The binder covers a mostly helical surface of N-acetylmuramoyl-L-alanine amidase from Bacteroidota, where aromatic and leucine side chains lie among charged ones. Every structure here is computed, and every effect on binding is a prediction of interface quality, not a measurement.

Target sequence, possibly a single domain: MREIKYIVIHCTSGTPNQTTASIRSWWKDGLGWKKVGYHKLISFDGGIEDLAPLSAVTNGVQGYNQTSVHISYKGGMNGVDTRSIAQKESILKAINDVYKELSKTQDVGNIKIRGHRDFSPDTNKNGKVDTWEWTKDCPSFDASFEYAWIQGNHALLDRNLL

Starting binder: DREELEEELERILRAASEDLAELAKFMLEAARKDGDPRRAWRIFADQLQILLRLVGVPKPIRERVSEILKKIFQ

The two are predicted to dock like this:
Amino acid sequence: MREIKYIVIHCTSGTPNQTTASIRSWWKDGLGWKKVGYHKLISFDGGIEDLAPLSAVTNGVQGYNQTSVHISYKGGMNGVDTRSIAQKESILKAINDVYKELSKTQDVGNIKIRGHRDFSPDTNKNGKVDTWEWTKDCPSFDASFEYAWIQGNHALLDRNLL
Amino acid sequence: DREELEEELERILRAASEDLAELAKFMLEAARKDGDPRRAWRIFADQLQILLRLVGVPKPIRERVSEILKKIFQ
């Protein structure tokens, strides 16, 4: 199992009701990807869909994917936090499930929880187009602040989900 | 009066879960130290409401918690 340093929270930057099939089509047909973008995808009703095992690398944040697990909710278009109550509950559950699985094979105490937008596009030094404009809002709320209490303290989260 | 509100909050949270009461103390401390305490409290109050729902706390009690937090951090 690869060593994980980040749990990254995303939105799909679409409407809350978009289908997983349409998102998969965008990755494959629109972007030409051979891998999915997220490990877990959370629908508006709170359903959690596993798109890849945690051991697999997905295309969530260029330059960080080898050490990241990606959790996304459907919604977040135009920087708007569209999370339903069910999605907010399921993001916490998904974070807890990731910690529980990773703790089987690594120390999880130093894993950081971040939003997609918290990864600075500091790589424009090589002349490539900077994608910061596309990620400046995702996940359309301040995930690193909202979930900071969990970092180094995941057992407290697990106990409160019982 | 503030002390009374904090004592009531403590009683409510501990009755629901010992670990939830401890978490709320952690969130309170973090919010007090934040450079923007009102924003910090809005975010943590929302998180606390989500956790109260997950633990199964009835809606009238969750609303009382919301009222208390608003008065503490107005």

The binder meets this surface with its second and third helices. Below, residues numbered 74 or lower are the binder's, and all higher numbers are the target's. Each trial is compared with the parent, the best design up to that point.

## Trial 1

What happens with the edit D to F at position 46? D46, on the third helix, forms a salt bridge with the target's K88 but lies near the similarly charged E146.

The design scores far below the parent, and the binder can no longer be placed reliably. Losing the bridge, or making room for a ring, probably costs more than removing the repulsion saves.

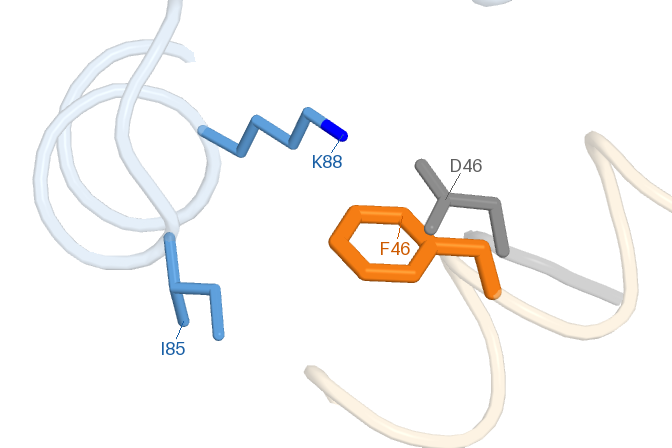
D to F at position 46 near I85 and K88, with the old side chain gray, the new one orange and target residues blue. Only one of the repeated predictions is pictured each time, with dashes for its possible hydrogen bonds; a bond that most other predictions lack is treated as absent in the text.

## Trial 2

Does a hydroxyl matter, in F to Y at position 44? F44, on the third helix, rests against the target's F145.

This design scores far above the parent and replaces it. Y44 keeps the contact and adds a hydrogen bond to the backbone of F145, the likely source of the gain. Elsewhere, S17 gains a hydrogen bond to N160, while D19 draws back from R159 and D34 from F145.

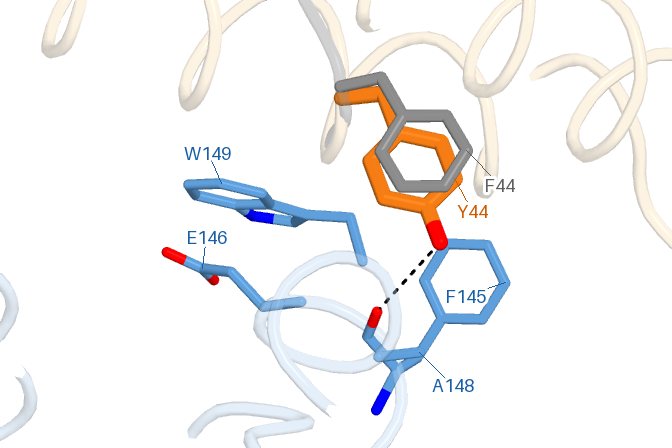
F to Y at position 44, with F145, E146, A148 and W149.

## Trial 3

How do D to S at position 34, I to V at position 50 and K to E at position 59 fare together? The loop residue D34 only grazes F145, I50 lies against K88 and E89, and K59 has no lasting contact with the target.

They score below the parent. S34 meets F145, V50 adds L92 and E59 stays clear, but the S17 hydrogen bond and the contact of F26 with W149 disappear. Those losses may outweigh the gains, though no single edit can be blamed.

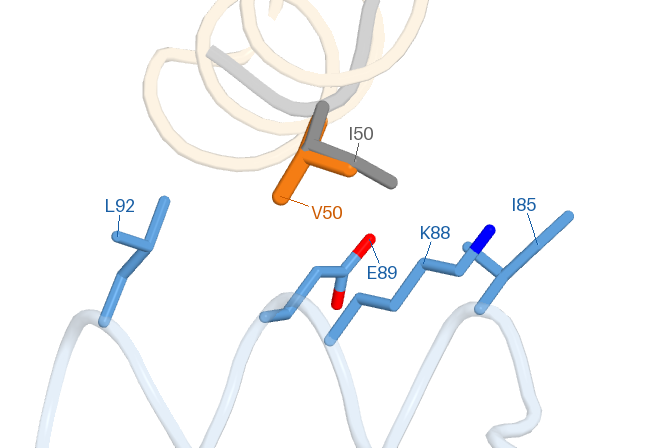
I to V at position 50, with I85, K88, E89 and L92.

## Trial 4

What follows from F to A at position 26, A to G at position 40 and V to T at position 55? These residues sit against W149, F145 and N160, respectively.

The result scores above the parent, and all three edits join Y44 in the new parent. A26 and G40 hardly reach the target, but T55 adds L161, L54 gains L92 and K93, and D34 returns to F145. Smaller side chains may let the end of the third helix settle closer, although the edits cannot be credited separately.

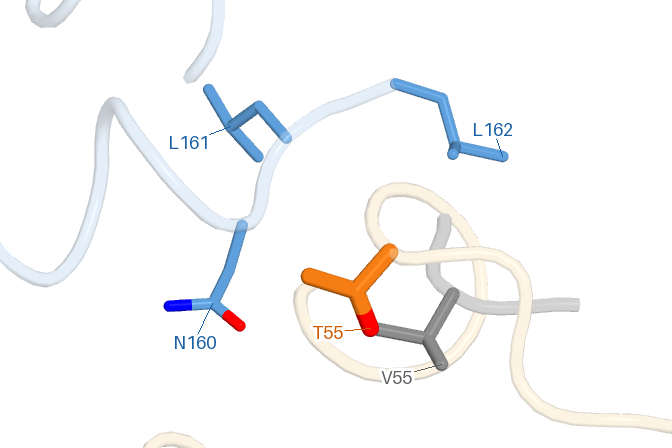
V to T at position 55, with N160, L161 and L162.

## Trial 5

Does a longer side chain change anything, with A to Q at position 30? A30, on the second helix, just brushes F145, A148 and W149.

The design scores level with the parent, which stays. Q30 leans on F145 and A148 while T55 loses L161, so the gain and loss may cancel.

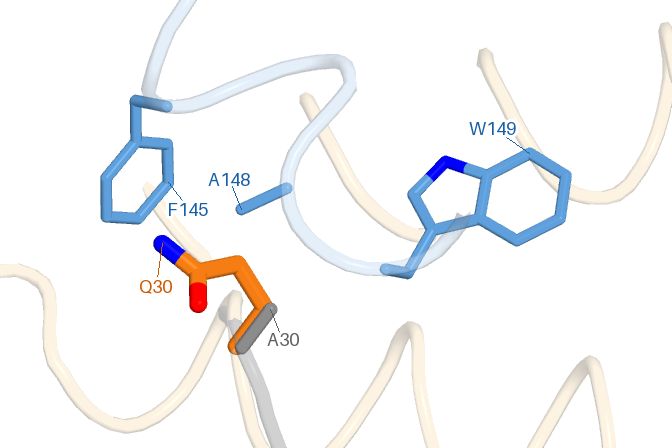
A to Q at position 30, with F145, A148 and W149.

## Trial 6

What about D to N at position 19, D to T at position 34 and I to T at position 50? D19, on the second helix, touches L156, hydrogen-bonds to N160 and forms a salt bridge with R159. D34 meets F145, and I50 meets K88 and E89.

Together they score far below the parent. T34 and T50 keep those neighbors, but the neutral N19 cannot form the bridge, and L54 loses its backbone hydrogen bond with L162. Weaker anchoring on both helices is a plausible cause.

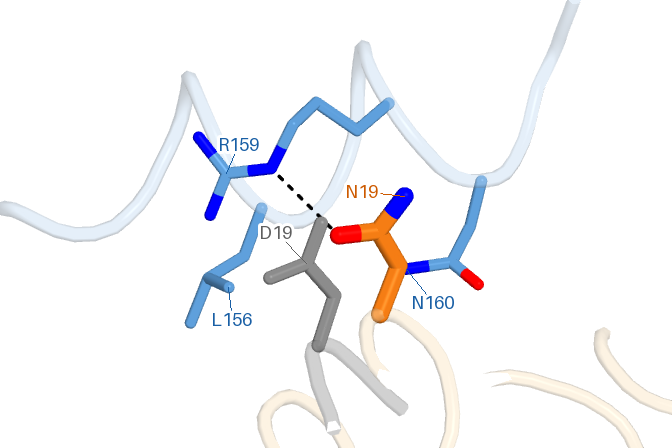
D to N at position 19, with L156, R159 and N160.

## Trial 7

How does the interface respond to D to V at position 34, D to W at position 46 and L to N at position 54? D34 touches F145 and D46 pairs with K88. L54 nestles among E89, L92, K93 and L161, its backbone bonded to that of L162.

The design lands far below the parent. V34 keeps F145, but W46 lies against K88 and E146 without a salt bridge, and N54 only skims the target's last residues. A charge pair and a hydrophobic anchor go at once, and either could explain the drop.

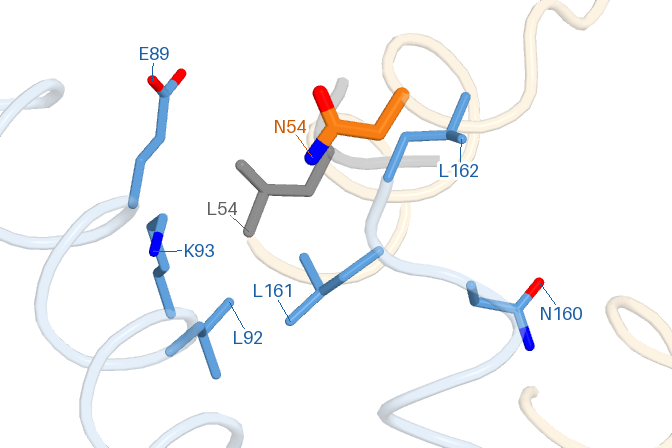
L to N at position 54, with E89, L92, K93, N160, L161 and L162.

## Trial 8

What does G to D at position 56 do? G56, in the loop after the third helix, makes only glancing contact with L162.

It scores about even with the parent and is not kept. D56 rests on L162, but T55 slips off L161. This edge position seems to accept a side chain without rewarding it.

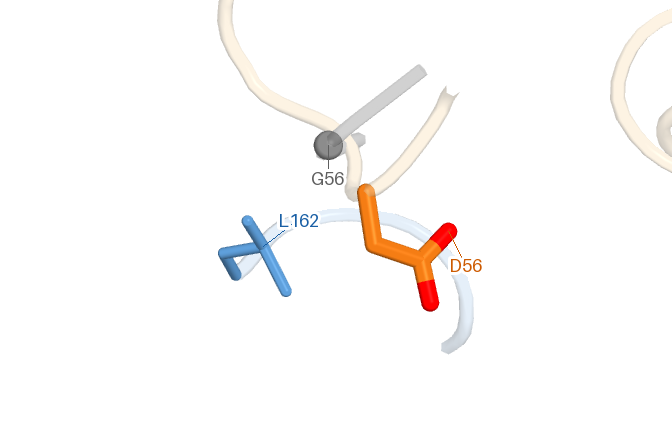
G to D at position 56, beside L162.

## Trial 9

Where do L to W at position 23, D to E at position 34 and D to L at position 46 lead? L23, on the second helix, fits against W149, N153 and L156, while D34 touches F145 and D46 bridges to K88.

The trio scores far below the parent. E34 stays on F145, W23 loses N153, L46 scarcely reaches K88, and the backbone bond of L54 breaks. The missing salt bridge is again a suspect, though the bulk of W23 may contribute.

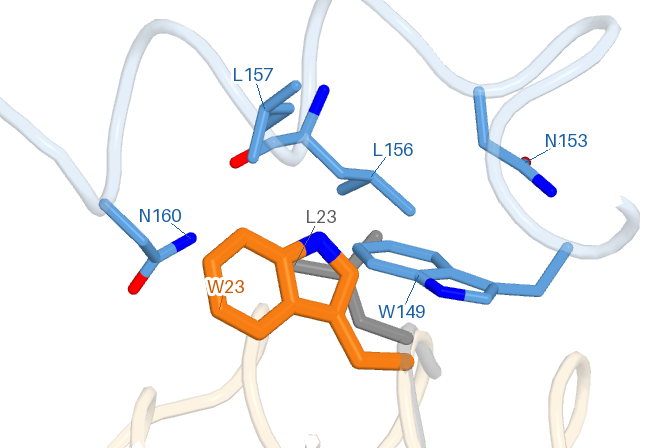
L to W at position 23, with W149, N153, L156, L157 and N160.

## Trial 10

What is the effect of D to E at position 34, R to E at position 53 and T to I at position 55? D34 meets F145, R53 on the third helix forms a salt bridge with E89, and T55 touches N160 and L161.

This combination falls far below the parent. E34 keeps its contact and I55 retains only N160, while E53 sets a negative charge beside E89. Turning attraction into repulsion is the likeliest cause, though it is not tested alone.

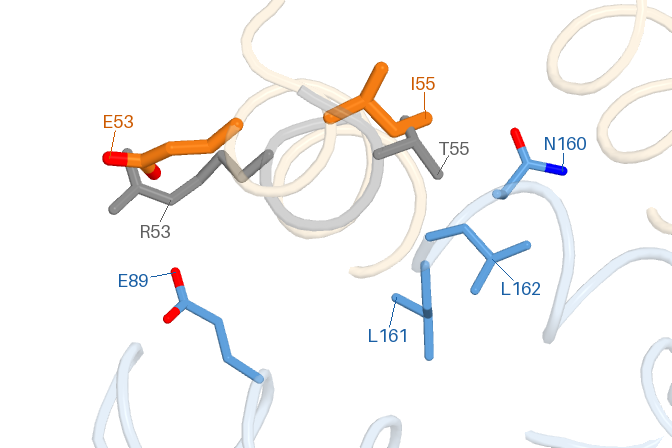
T to I at position 55 and R to E at position 53, with E89, N160, L161 and L162.

## Trial 11

How do D to W at position 19, M to I at position 27 and Q to N at position 47 compare with the parent? D19 engages L156, R159 and N160, M27 lies on W149, and Q47 on the third helix meets E146 and Y147.

They score far below it. I27 keeps W149, but W19 merely brushes L156, and the shorter N47 trades its neighbors for W149. L54 also loses L92, L161 and L162, which suggests that the disturbance spreads across the interface.

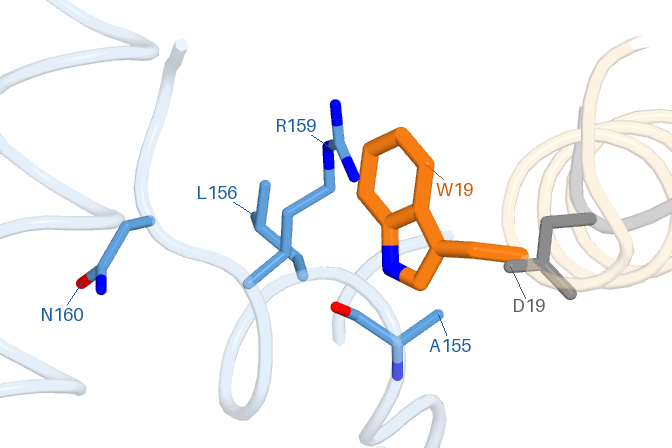
D to W at position 19, with A155, L156, R159 and N160.

## Trial 12

What comes of L to R at position 23, D to S at position 34 and L to A at position 51? L23 contacts W149, N153 and L156, D34 contacts F145, and L51 lightly touches W149 and L157.

The design scores far below the parent. R23 keeps W149 and hydrogen-bonds to the backbone of L156, and S34 keeps F145. However, A51 falls out of reach and D19 loses L156 and N160. A charge may be a poor substitute for leucine on this largely hydrophobic patch.

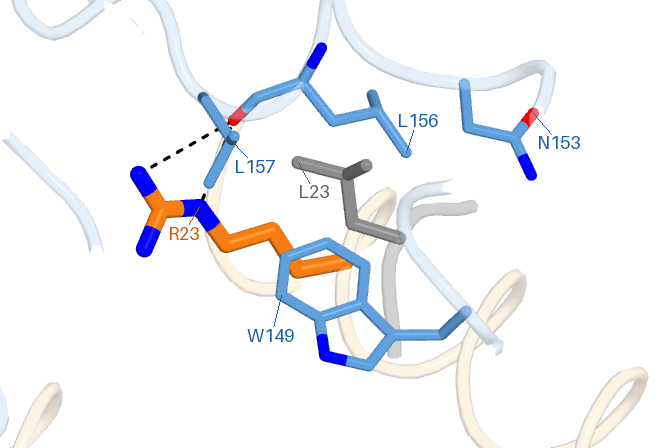
L to R at position 23, with W149, N153, L156 and L157.

## Trial 13

Does a small polar group register, with A to S at position 30? A30 sits at the fringe of F145, A148 and W149.

The score is much the same as the parent's, and the edit is dropped. S30 touches those residues just as faintly, while L23 gains L157 and T55 loses L161. With glutamine also neutral, position 30 appears to carry little of the interface.

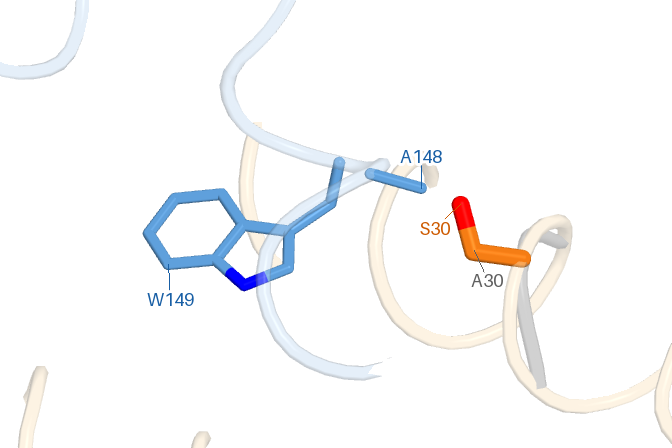
A to S at position 30, with A148 and W149.

## Trial 14

How do D to E at position 19, Q to D at position 47 and L to V at position 51 work out? D19 holds R159 and N160, Q47 lies against E146 and Y147, and L51 grazes W149 and L157.

The set scores far below the parent. E19 touches R159 but forms no salt bridge despite its charge, D47 brings a negative charge near E146, and V51 shifts to N160. Altered geometry at position 19 and repulsion at position 47 could both be responsible.

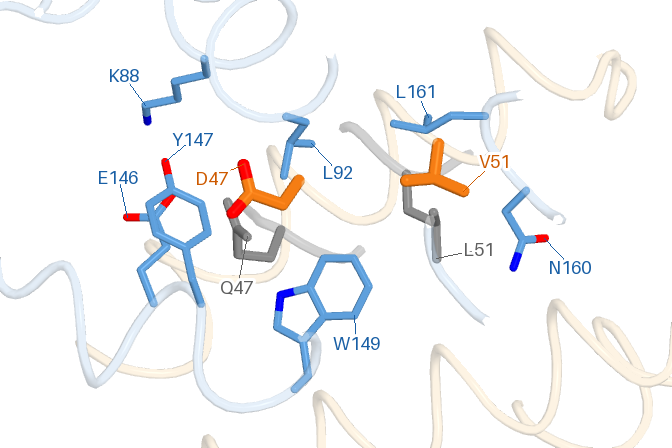
Q to D at position 47 and L to V at position 51, with K88, L92, E146, Y147, W149, N160 and L161.

## Trial 15

What results from L to Q at position 23, I to S at position 43 and R to K at position 53? L23 covers W149, N153 and L156, I43 on the third helix rests on F145 and E146, and R53 pairs with E89.

Far below the parent is where this design scores, and its placement is too uncertain to read contacts from. Since lysine keeps the positive charge, making two hydrophobic contacts polar is the more likely cause.

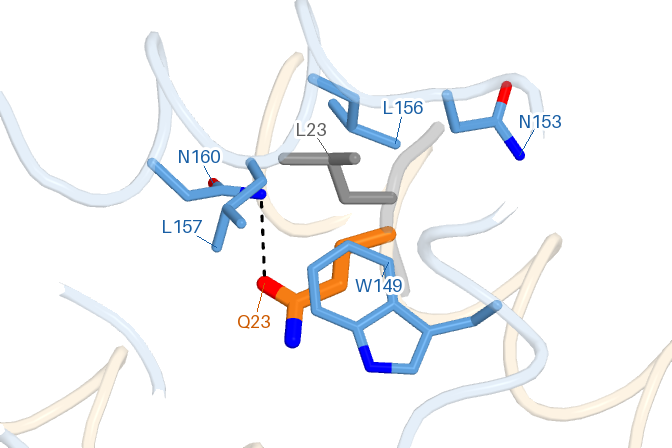
L to Q at position 23, with W149, N153, L156, L157 and N160.

## Trial 16

What happens with D to A at position 19, L to I at position 23 and D to E at position 34? D19 bonds to R159 and N160, L23 lies against W149, N153 and L156, and D34 meets F145.

The edits score far below the parent. I23 swaps N153 for N160 and E34 keeps F145, but A19 makes neither polar bond, and L54 loses L92, K93 and L162. As with the other replacements of D19, the missing salt bridge may matter most.

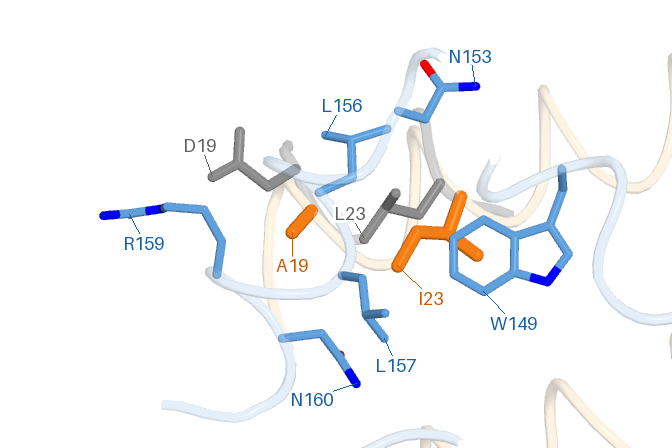
L to I at position 23 and D to A at position 19, with W149, N153, L156, L157, R159 and N160.

## Trial 17

Does an extra methylene count, in D to E at position 46? D46 pairs with K88 while sitting near E146.

The design scores on a par with the parent, which is retained. E46 keeps both the salt bridge and the nearby repulsion. Set beside the phenylalanine, tryptophan and leucine variants, this suggests that charge matters more here than exact length.

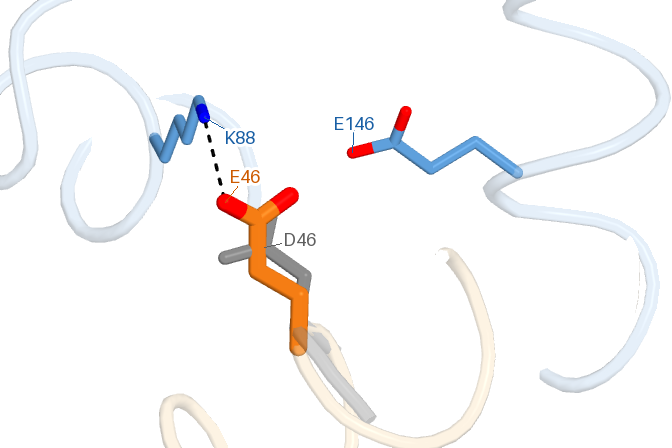
D to E at position 46, with K88 and E146.

The best design overall comes from trial 4 and carries A26, G40, Y44 and T55. It scores far above the start, and its predicted interface is confident.

Final binder: DREELEEELERILRAASEDLAELAKAMLEAARKDGDPRRGWRIYADQLQILLRLTGVPKPIRERVSEILKKIFQ

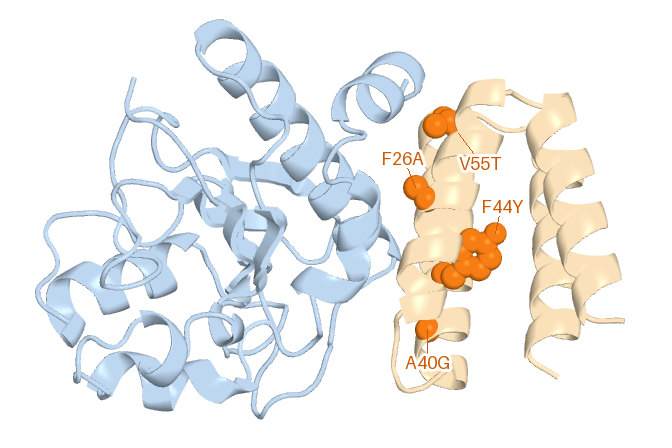
The whole final complex, with the target pale blue, the binder pale orange and the side chains that differ from the start as orange spheres.

The predictions favor a binder that combines hydrophobic contacts with three salt bridges: aspartate at position 19 for the target's R159, either acid at position 46 for K88, and arginine at position 53 for E89. The evidence is cleanest at position 46, since the other two change only alongside further edits.

The hydrophobic contacts come from L23 and M27 on the target's W149, I43 on F145, I50 against K88 and E89, and L54 among L92, K93 and L161. Q47 suits the surface of E146 and Y147. Tyrosine at position 44 gives the clearest single gain in predicted binding, although its hydrogen bond to F145 is not among the final design's main contacts. Small residues at positions 26 and 40 with threonine at 55 are favored as a group. Positions 30 and 56 tolerate the edits tried, while position 34 is never tested alone.

The predictions disfavor removing the acids at positions 19 and 46, adding negative charge beside the target's E89 or E146, and putting polar side chains at positions 23, 43 or 54, though most of these lessons come from combined edits.